Researcher: What surface does the binder cover on this target, a DUF3806 domain-containing protein from unclassified Candidatus Riflebacteria? These are the starting sequences.

Target: MQTQIHQFNNADRQWLAQGLSIGREICTRYLSEKVIDAEALDRVFALWAASPAGARKFSANDVAHGLGCLFGELLQKQFRFSWCRIEDRFGNEPALLDEATGSIVMPANAVYKRIEPELQQQPFFTPMWQMITAHLEKNTNKPED

Minibinder, 63 residues: MPFRLRFEDLLIIIELPDGYLILDVEKNEVYYTDLDLRPVPKNVVDEYPEAYRVIRDIVERMR

Computed backbone of the complex, before any changes:
């Protein structure tokens, strides 16, 4: 089954709006700074993960949804990513597509994998940002269109 | 067209006609699978040199 790219439908747009809202709320809870970058997202996740279970106000799903959507927003602000729905042999999920390179990013999926306690001790938004930008910055010297 | 790269977690996945070329950034490993994601032997440097170059270039820029 080849990769199929679909425009966001109403449910997808609602999912994104809810995710961005949740993500900003989580950042307000755990950060005093106003600038959100990949390193800030790593700090938010680490602070949430380190909180005692009784002090956590956000579920693992909230964190994956919110921080994943914020990471996607960072990509949109710096690059020409657009939200879409990707259907392929791996599933049918919201994603970001960069039309110029054909690159696809699955931001919420990465956070779900990091919910496991043994993985929570390592930053992952920063290295995700680094590998994506390593590819895109090499290719951004091409003419637009 | 450049290769379509799928960035999923800390994996970079390139779909090729007969399988996938995968960079595992955490393990610093490059490997090849068939279309069912089963690891198989493949001389990627010889058969898909351009895809291998994309992966190598990303690794070099991340150092």
């Amino acid at each position: 089954m080849q990769t199929q790219i679909h425009q966001f439908n109403n449910a997808d747009r609602q999912w994104l709006a809810q995710g961005l809202s949740i993500g900003r709320e989580i950042c307000t809870r755990y950060l005093s700074e106003k600038v959100i970058d990949a390193e800030a997202l790593d700090r938010v996740f680490a602070l949430w993960a380190a909180s005692p279970a009784g002090a956590r106000k956000f579920s693992a799903n909230d964190v994956a949804h919110g921080l994943g959507c914020l990471f996607g927003e960072l990509l949109q602000k710096q690059f020409r990513f657009s939200w879409c729905r990707i259907e392929d042999r791996f599933g049918n999920e919201p994603a970001l597509l960069d039309e110029a390179t054909g690159s696809i990013v699955m931001p919420a999926n990465a956070v779900y994998k990091r919910i496991e306690p043994e993985l929570q001790q390592q930053p992952f938004f920063t290295p995700m940002w680094q590998m994506i930008t390593a590819h895109l910055e090499k290719n951004t010297n091409k003419p637009e269109d | 067209m450049p290769f379509r790269l799928r960035f999923e977690d800390l994996l970079i996945i390139i779909e090729l006609p007969d399988g996938y070329l995968i960079l595992d950034v955490e393990k610093n490993e490059v490997y090849y699978t068939d279309l069912d994601l089963r690891p198989v032997p493949k001389n990627v440097v010889d058969e898909y040199p351009e895809a291998y170059r994309v992966i190598r270039d990303i690794v070099e820029r991340m150092r």

Modeller: It covers an exposed strand, the helices beside it and a nearby loop. All structures and binding outcomes here are computed predictions, not measurements. The binder's first strand pairs with the target's I104 and M106, and binder F7 lies against target V105, M131, I132 and H135. Around this, binder D9 and E26 form salt bridges with target R114, the binder's 35–37 loop meets target R89 and F90, and its helix rests on the target helix ending near K138.

Researcher: Each design is compared with the incumbent, the best so far. What does L5->N + F7->R + E26->D + L35->P do to the starting binder?

Modeller: It is predicted to weaken binding greatly, leaving no reliable pose. R7 would put a charge in the greasy patch that held the phenyl ring, a plausible cause, though the changes cannot be separated.

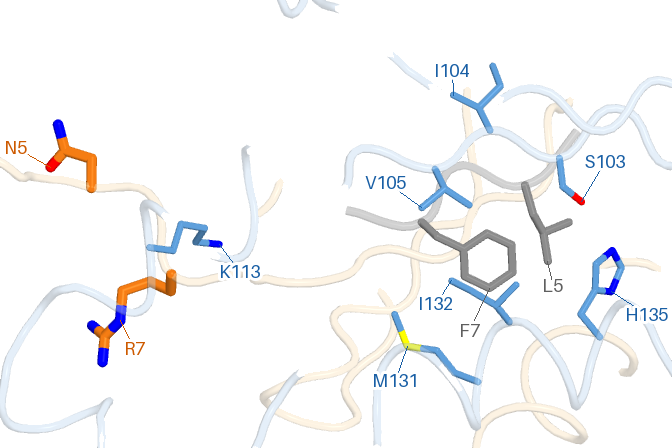
F7->R and L5->N laid onto the earlier pose near target I104, V105, M131 and H135, with old side chains gray, new ones orange and target residues blue. Throughout, dashed lines are the polar contacts of just the one model drawn; the discussion ignores those that don't recur across predictions.

Researcher: And F7->W + D36->Y + I58->T + R61->Q?

Modeller: That is a far poorer predicted binder, with no dependable placement. Tryptophan is hydrophobic but may be too large for F7's site. The design also removes the charges that paired binder D36 and R61 with target R89 and E137.

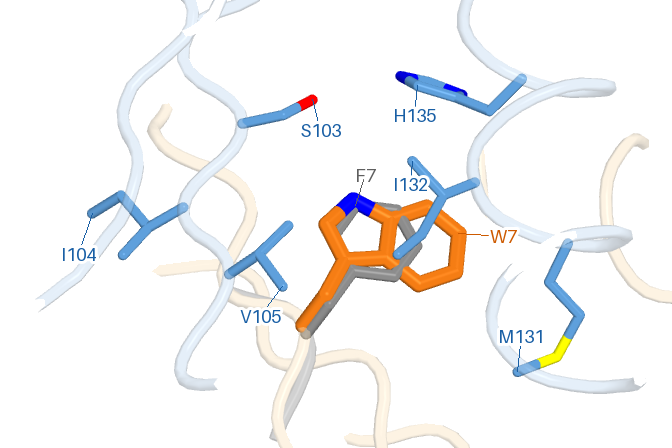
F7->W beside target V105, M131, I132 and H135.

Researcher: What about R4->A + F7->L + I12->P + D36->E?

Modeller: Predicted binding weakens sharply, and the pose is uncertain. Alanine cannot make R4's hydrogen bond to the backbone of target G102. Proline, lacking a backbone NH, may also disrupt the binder's second strand, where I12 touched target M131.

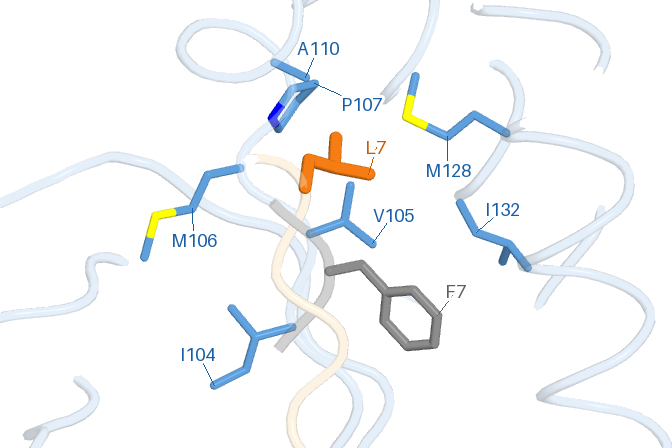
F7->L near target V105, M106, M128 and I132.

Researcher: How does E8->V + E26->W + L35->D + I58->Y fare?

Modeller: It is a poorer predicted binder. Y58 hydrogen-bonds to target H135 and V8 still touches target M106, but W26 trades the salt bridge with target R114 for contact with Q122. The binder's 35–37 loop also loses its hold on target R89 and F90, which a new backbone bond from binder D34 may not offset.

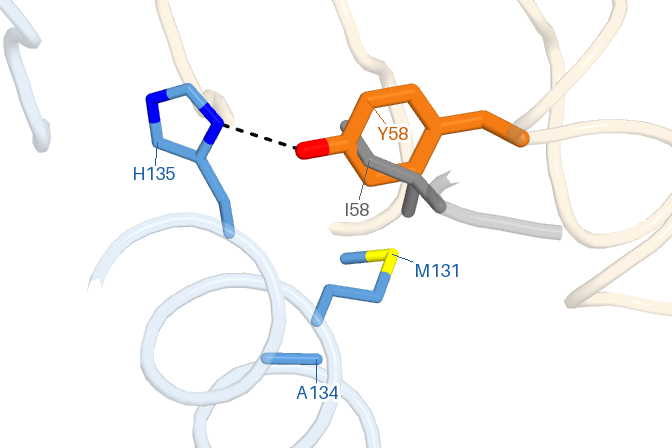
I58->Y beside target M131, A134 and H135.

Researcher: Take D9->W + E26->Y + L37->W + I58->F.

Modeller: These are predicted to weaken binding severely, and no trustworthy pose emerges. Aromatic rings replace the acids that paired with target R114, so lost charge pairing and crowding are both possible explanations.

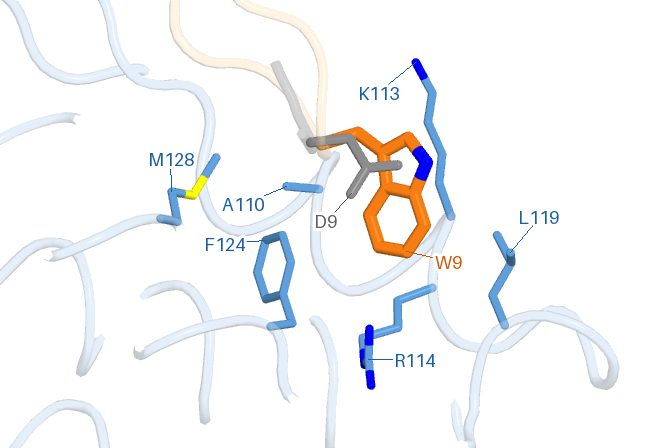
D9->W near target A110, K113 and R114.

Researcher: What happens with R4->K + F7->Y + Y20->W + R61->Q?

Modeller: The result is a much poorer predicted binder that cannot be placed with confidence. Tyrosine adds only a hydroxyl to F7, but burying one without a partner is costly. The replaced arginines also hydrogen-bonded to the target backbone, at G102 and A134.

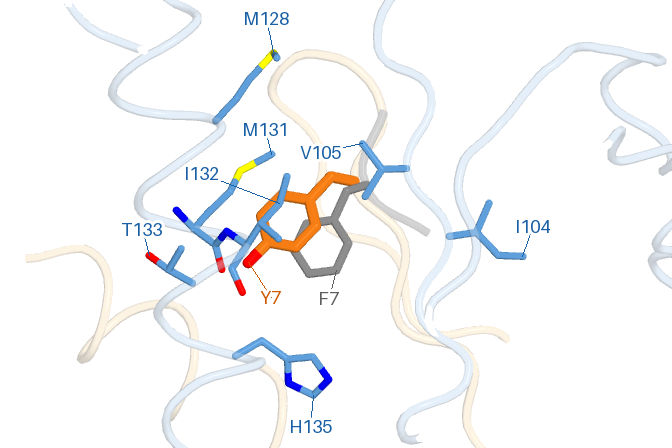
F7->Y laid onto the earlier pose near target V105, M131, I132 and H135.

Researcher: And R4->L + F7->L + E26->S + M62->V?

Modeller: Again predicted binding is far weaker, with no settled pose. Leucine may fill F7's site less well than a flat ring. S26 also gives up the charge facing target R114, and V62 is shorter than the methionine that reached target Q130 and M131.

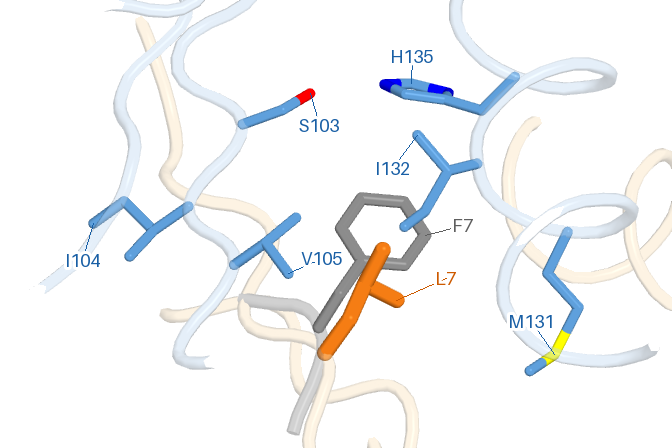
F7->L beside target V105, M131, I132 and H135.

Researcher: What comes of P2->S + D9->S + L10->H + D18->G?

Modeller: A poorer predicted binder. S9 and H10 each hydrogen-bond to target R114, but D9's salt bridge is gone, as is L10's packing against target P127, M128 and M131. Neutral hydrogen bonds seem an inadequate replacement. Binder positions 2 and 18 make no lasting contact.

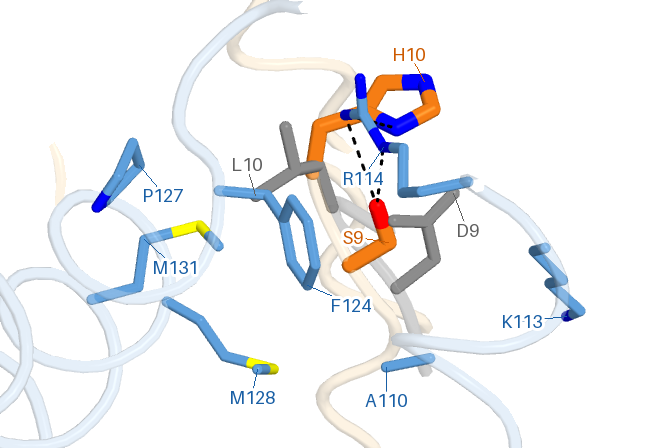
D9->S and L10->H near target K113, R114, P127 and M128.

Researcher: Consider L10->W + E15->R + L35->S + D57->R.

Modeller: Binding is predicted to weaken greatly, and the pose is unreliable. Tryptophan may crowd the space L10 occupied, while R57 puts a positive charge where aspartate paired with target K138.

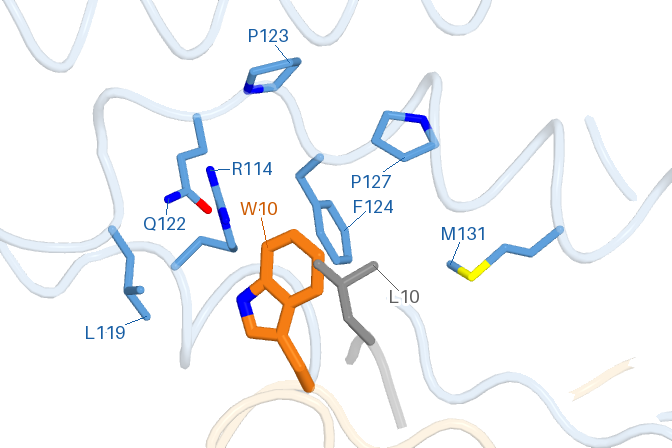
L10->W near target R114, F124, P127 and M131.

Researcher: How about M1->P + L5->V + V44->P + R56->M?

Modeller: This is a better predicted binder and becomes the incumbent, with all four changes carried forward. V5 keeps leucine's backbone bond to target I104 and its contact with H135, while the other changed positions stay off the target. Elsewhere, binder R6 gains packing on target I104, and binder E15 a hydrogen bond to target T3. Valine's branched side chain suits strands and may steady this one, but its contribution is not isolated.

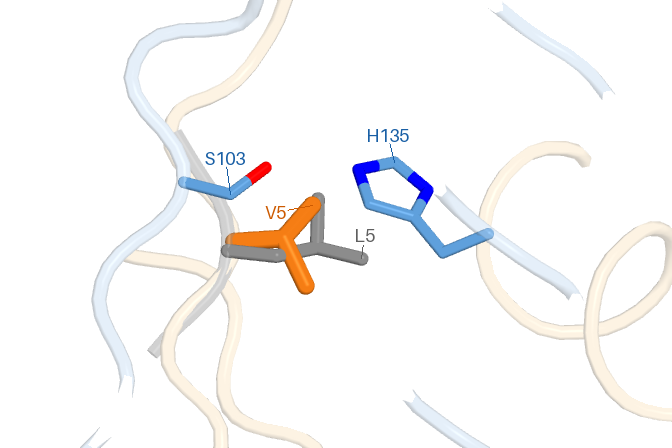
L5->V beside target S103 and H135.

Researcher: On that incumbent, what does E8->I + E15->D + R38->N + Y48->F do?

Modeller: It is predicted to strengthen binding, so this design takes over as incumbent. I8 gives up glutamate's hydrogen bond to target N109, but still packs against M106 and N109 and now reaches F90. Binder R6 and I13 also meet that target ring, suggesting a more complete nonpolar cluster. D15 loses the bond to target T3, and binder positions 38 and 48 have no steady contact, though any of these could contribute.

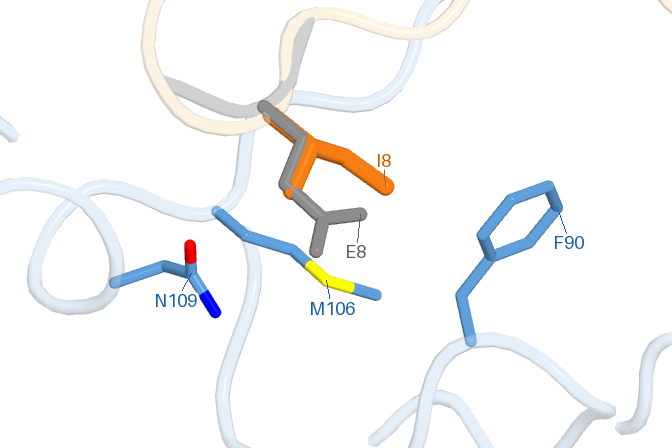
E8->I beside target F90, M106 and N109.

Researcher: What about F3->H + I8->E + D9->N + E26->M?

Modeller: That makes a far poorer predicted binder. E8 bonds to target N109 and K113 but no longer packs on F90 or M106. N9 and M26 cannot form salt bridges with target R114, so the design sacrifices nonpolar packing and charge pairing together.

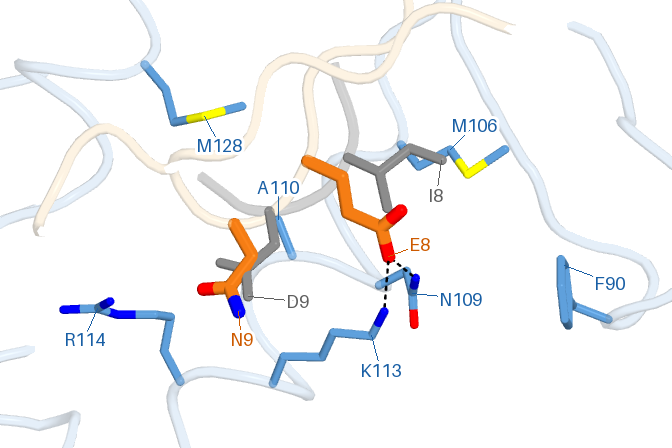
D9->N and I8->E near target F90, M106, K113 and R114.

Researcher: And F7->Y + Y20->N + L37->Q + R61->E?

Modeller: Predicted binding is much weaker. Y7 keeps the strand pairing, but both it and binder V5 lose contact with target H135. N20 hydrogen-bonds to target R89 where tyrosine packed on R89 and F90, and E61 loses the bond to target A134's backbone. Several small losses may add up.

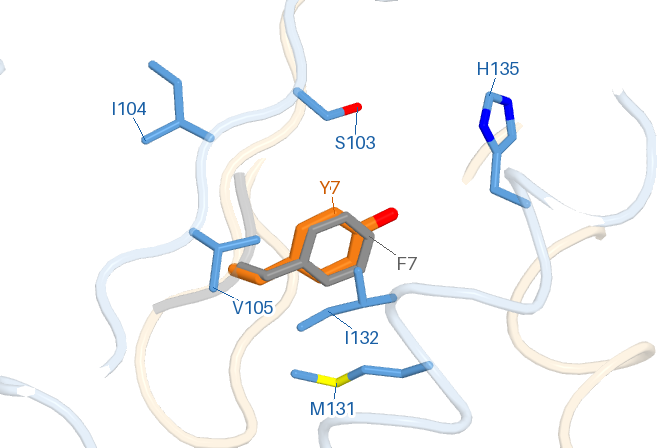
F7->Y beside target V105, M131, I132 and H135.

Researcher: How does Y20->F + L37->N + V54->N + I58->M compare?

Modeller: It is a much poorer predicted binder. F20 preserves tyrosine's contacts, but N37 only grazes target F90, and M58 keeps target H135 while losing M131. Thinner hydrophobic packing may be responsible. N54, which is off the target, might also unsettle the binder's helix.

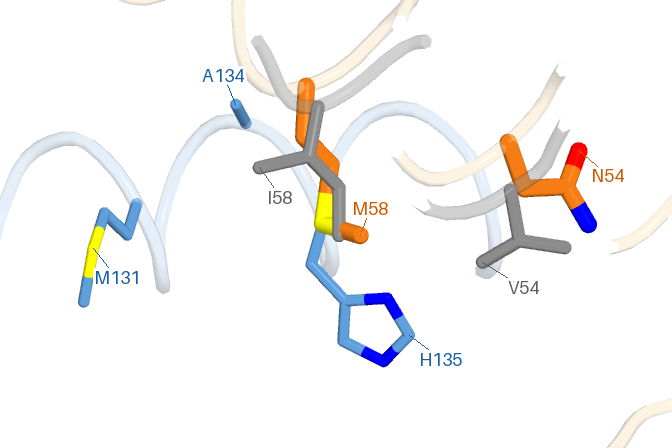
I58->M and V54->N near target M131, A134 and H135.

Researcher: What follows from L10->D + I13->V + L35->F + R61->E?

Modeller: They are predicted to weaken binding greatly. D10 forms a salt bridge with target R114, but binder D9 and E26 lose theirs, and leucine's packing on target P127 and M128 disappears. The extra acid seems to compete with its neighbours. E61 again lacks the bond to target A134, whereas V13 and F35 retain the old contacts.

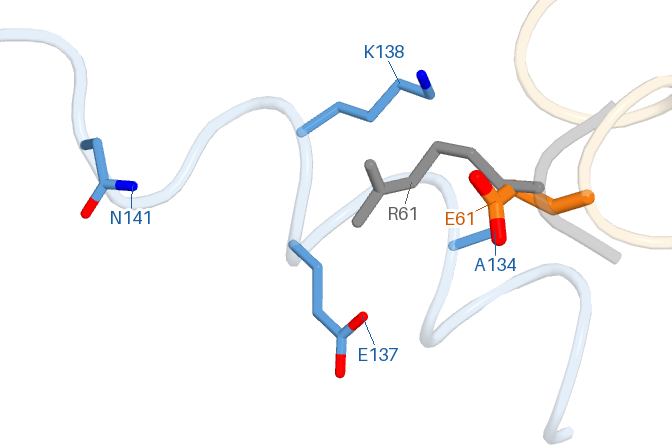
R61->E near target A134, E137 and K138.

Researcher: Take D15->E + P39->I + V45->P + R63->Q.

Modeller: This is a poorer predicted binder. E15 just brushes target T3 and the others make no steady contact, so the interface does not explain the result.

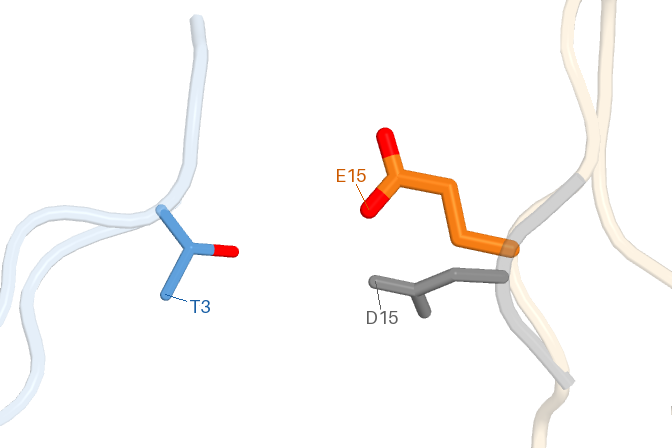
D15->E near target T3.

Researcher: And P2->N + D15->E + K42->D + D46->G?

Modeller: These too are predicted to weaken binding, with only the same faint touch on target T3 and no clear cause in the contacts. Both designs share D15->E, but neither tests it alone.

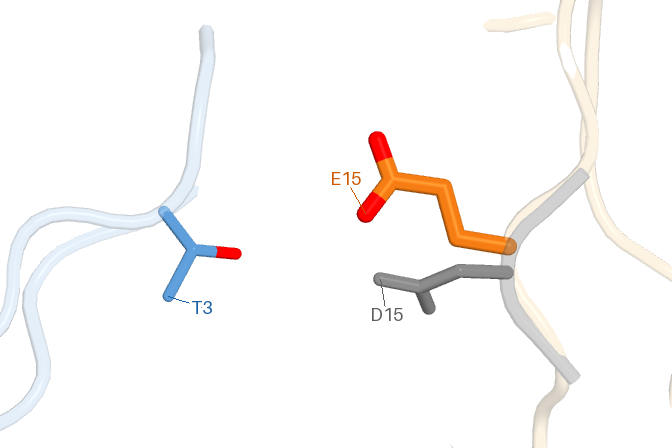
D15->E beside target T3.

Researcher: What about R6->H + D9->E + I58->L + R61->K?

Modeller: Predicted binding weakens greatly, although the substitutions look mild. The longer E9 pairs with target K113 in place of R114. H6 has only a hydrogen bond to target D88, where arginine made a salt bridge, and K61 loses the bond to target A134's backbone. L58 keeps isoleucine's contacts. Side-chain reach and shape appear to matter as well as charge.

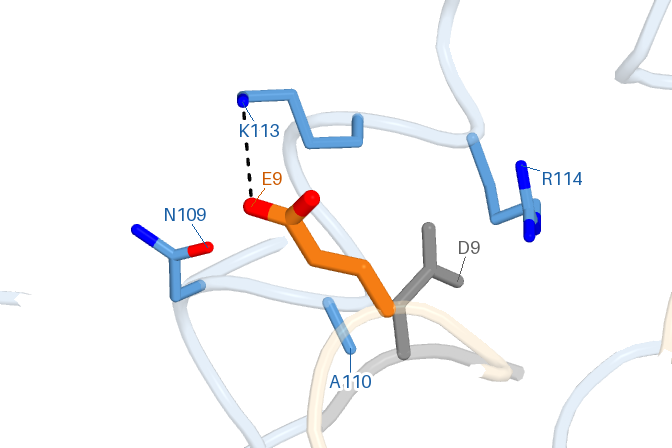
D9->E near target A110, K113 and R114.

Researcher: How does R6->H + I8->S + L35->F + V54->I fare?

Modeller: It is a far poorer predicted binder, and the pose shifts. H6 loses target D88, while S8 leaves target F90 and M106 for hydrogen bonds to E93 and the A108 backbone. Binder F3 now pairs with target I104 and binder F7 no longer does, which suggests the strand has slipped out of register.

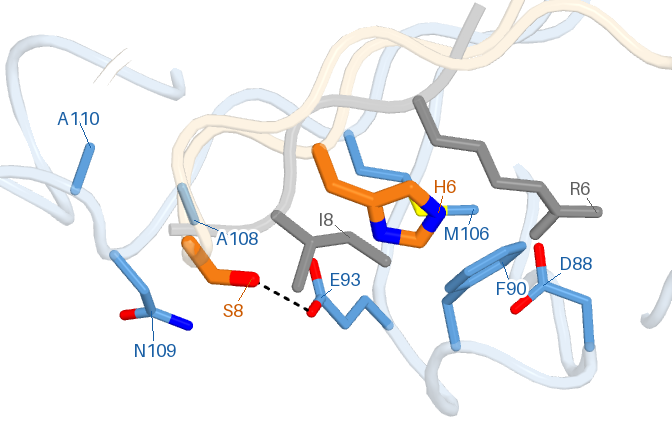
I8->S and R6->H near target D88, F90, E93 and M106, with the old binder laid onto the new pose.

Researcher: Which design is best overall?

Modeller: The incumbent carrying M1->P + L5->V + E8->I + E15->D + R38->N + V44->P + Y48->F + R56->M. It is a far better predicted binder than the start, and its interface is modelled with confidence.

Final sequence: PPFRVRFIDLLIIIDLPDGYLILDVEKNEVYYTDLDLNPVPKNPVDEFPEAYRVIMDIVERMR

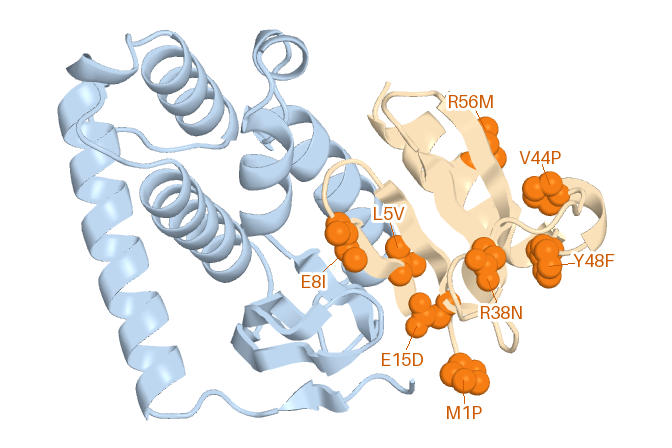
The whole final complex, with the target pale blue, the binder pale orange and side chains that differ from the start as orange spheres.

Researcher: So what does this target want from a binder?

Modeller: The predictions favor a strand paired with target I104 and M106, carrying valine at binder position 5, phenylalanine at 7 and isoleucine at 8. Hydrophobic groups cover the neighbouring patches: binder L10 on target P127 and M128, binder I13, Y20 and L37 on target F90, and binder I58 and M62 on target M131. Around the rim, they favor acids at binder 9 and 26 for target R114, at 36 for R89 and at 57 for K138. Arginines suit binder 4, 6 and 61, reaching the target's G102 backbone, D88 and A134 backbone respectively.

They disfavor replacing binder F7, putting polar side chains at 8, 10 or 37, and removing the acids facing target R114. Since changes always come in groups, these preferences are inferred from patterns across designs.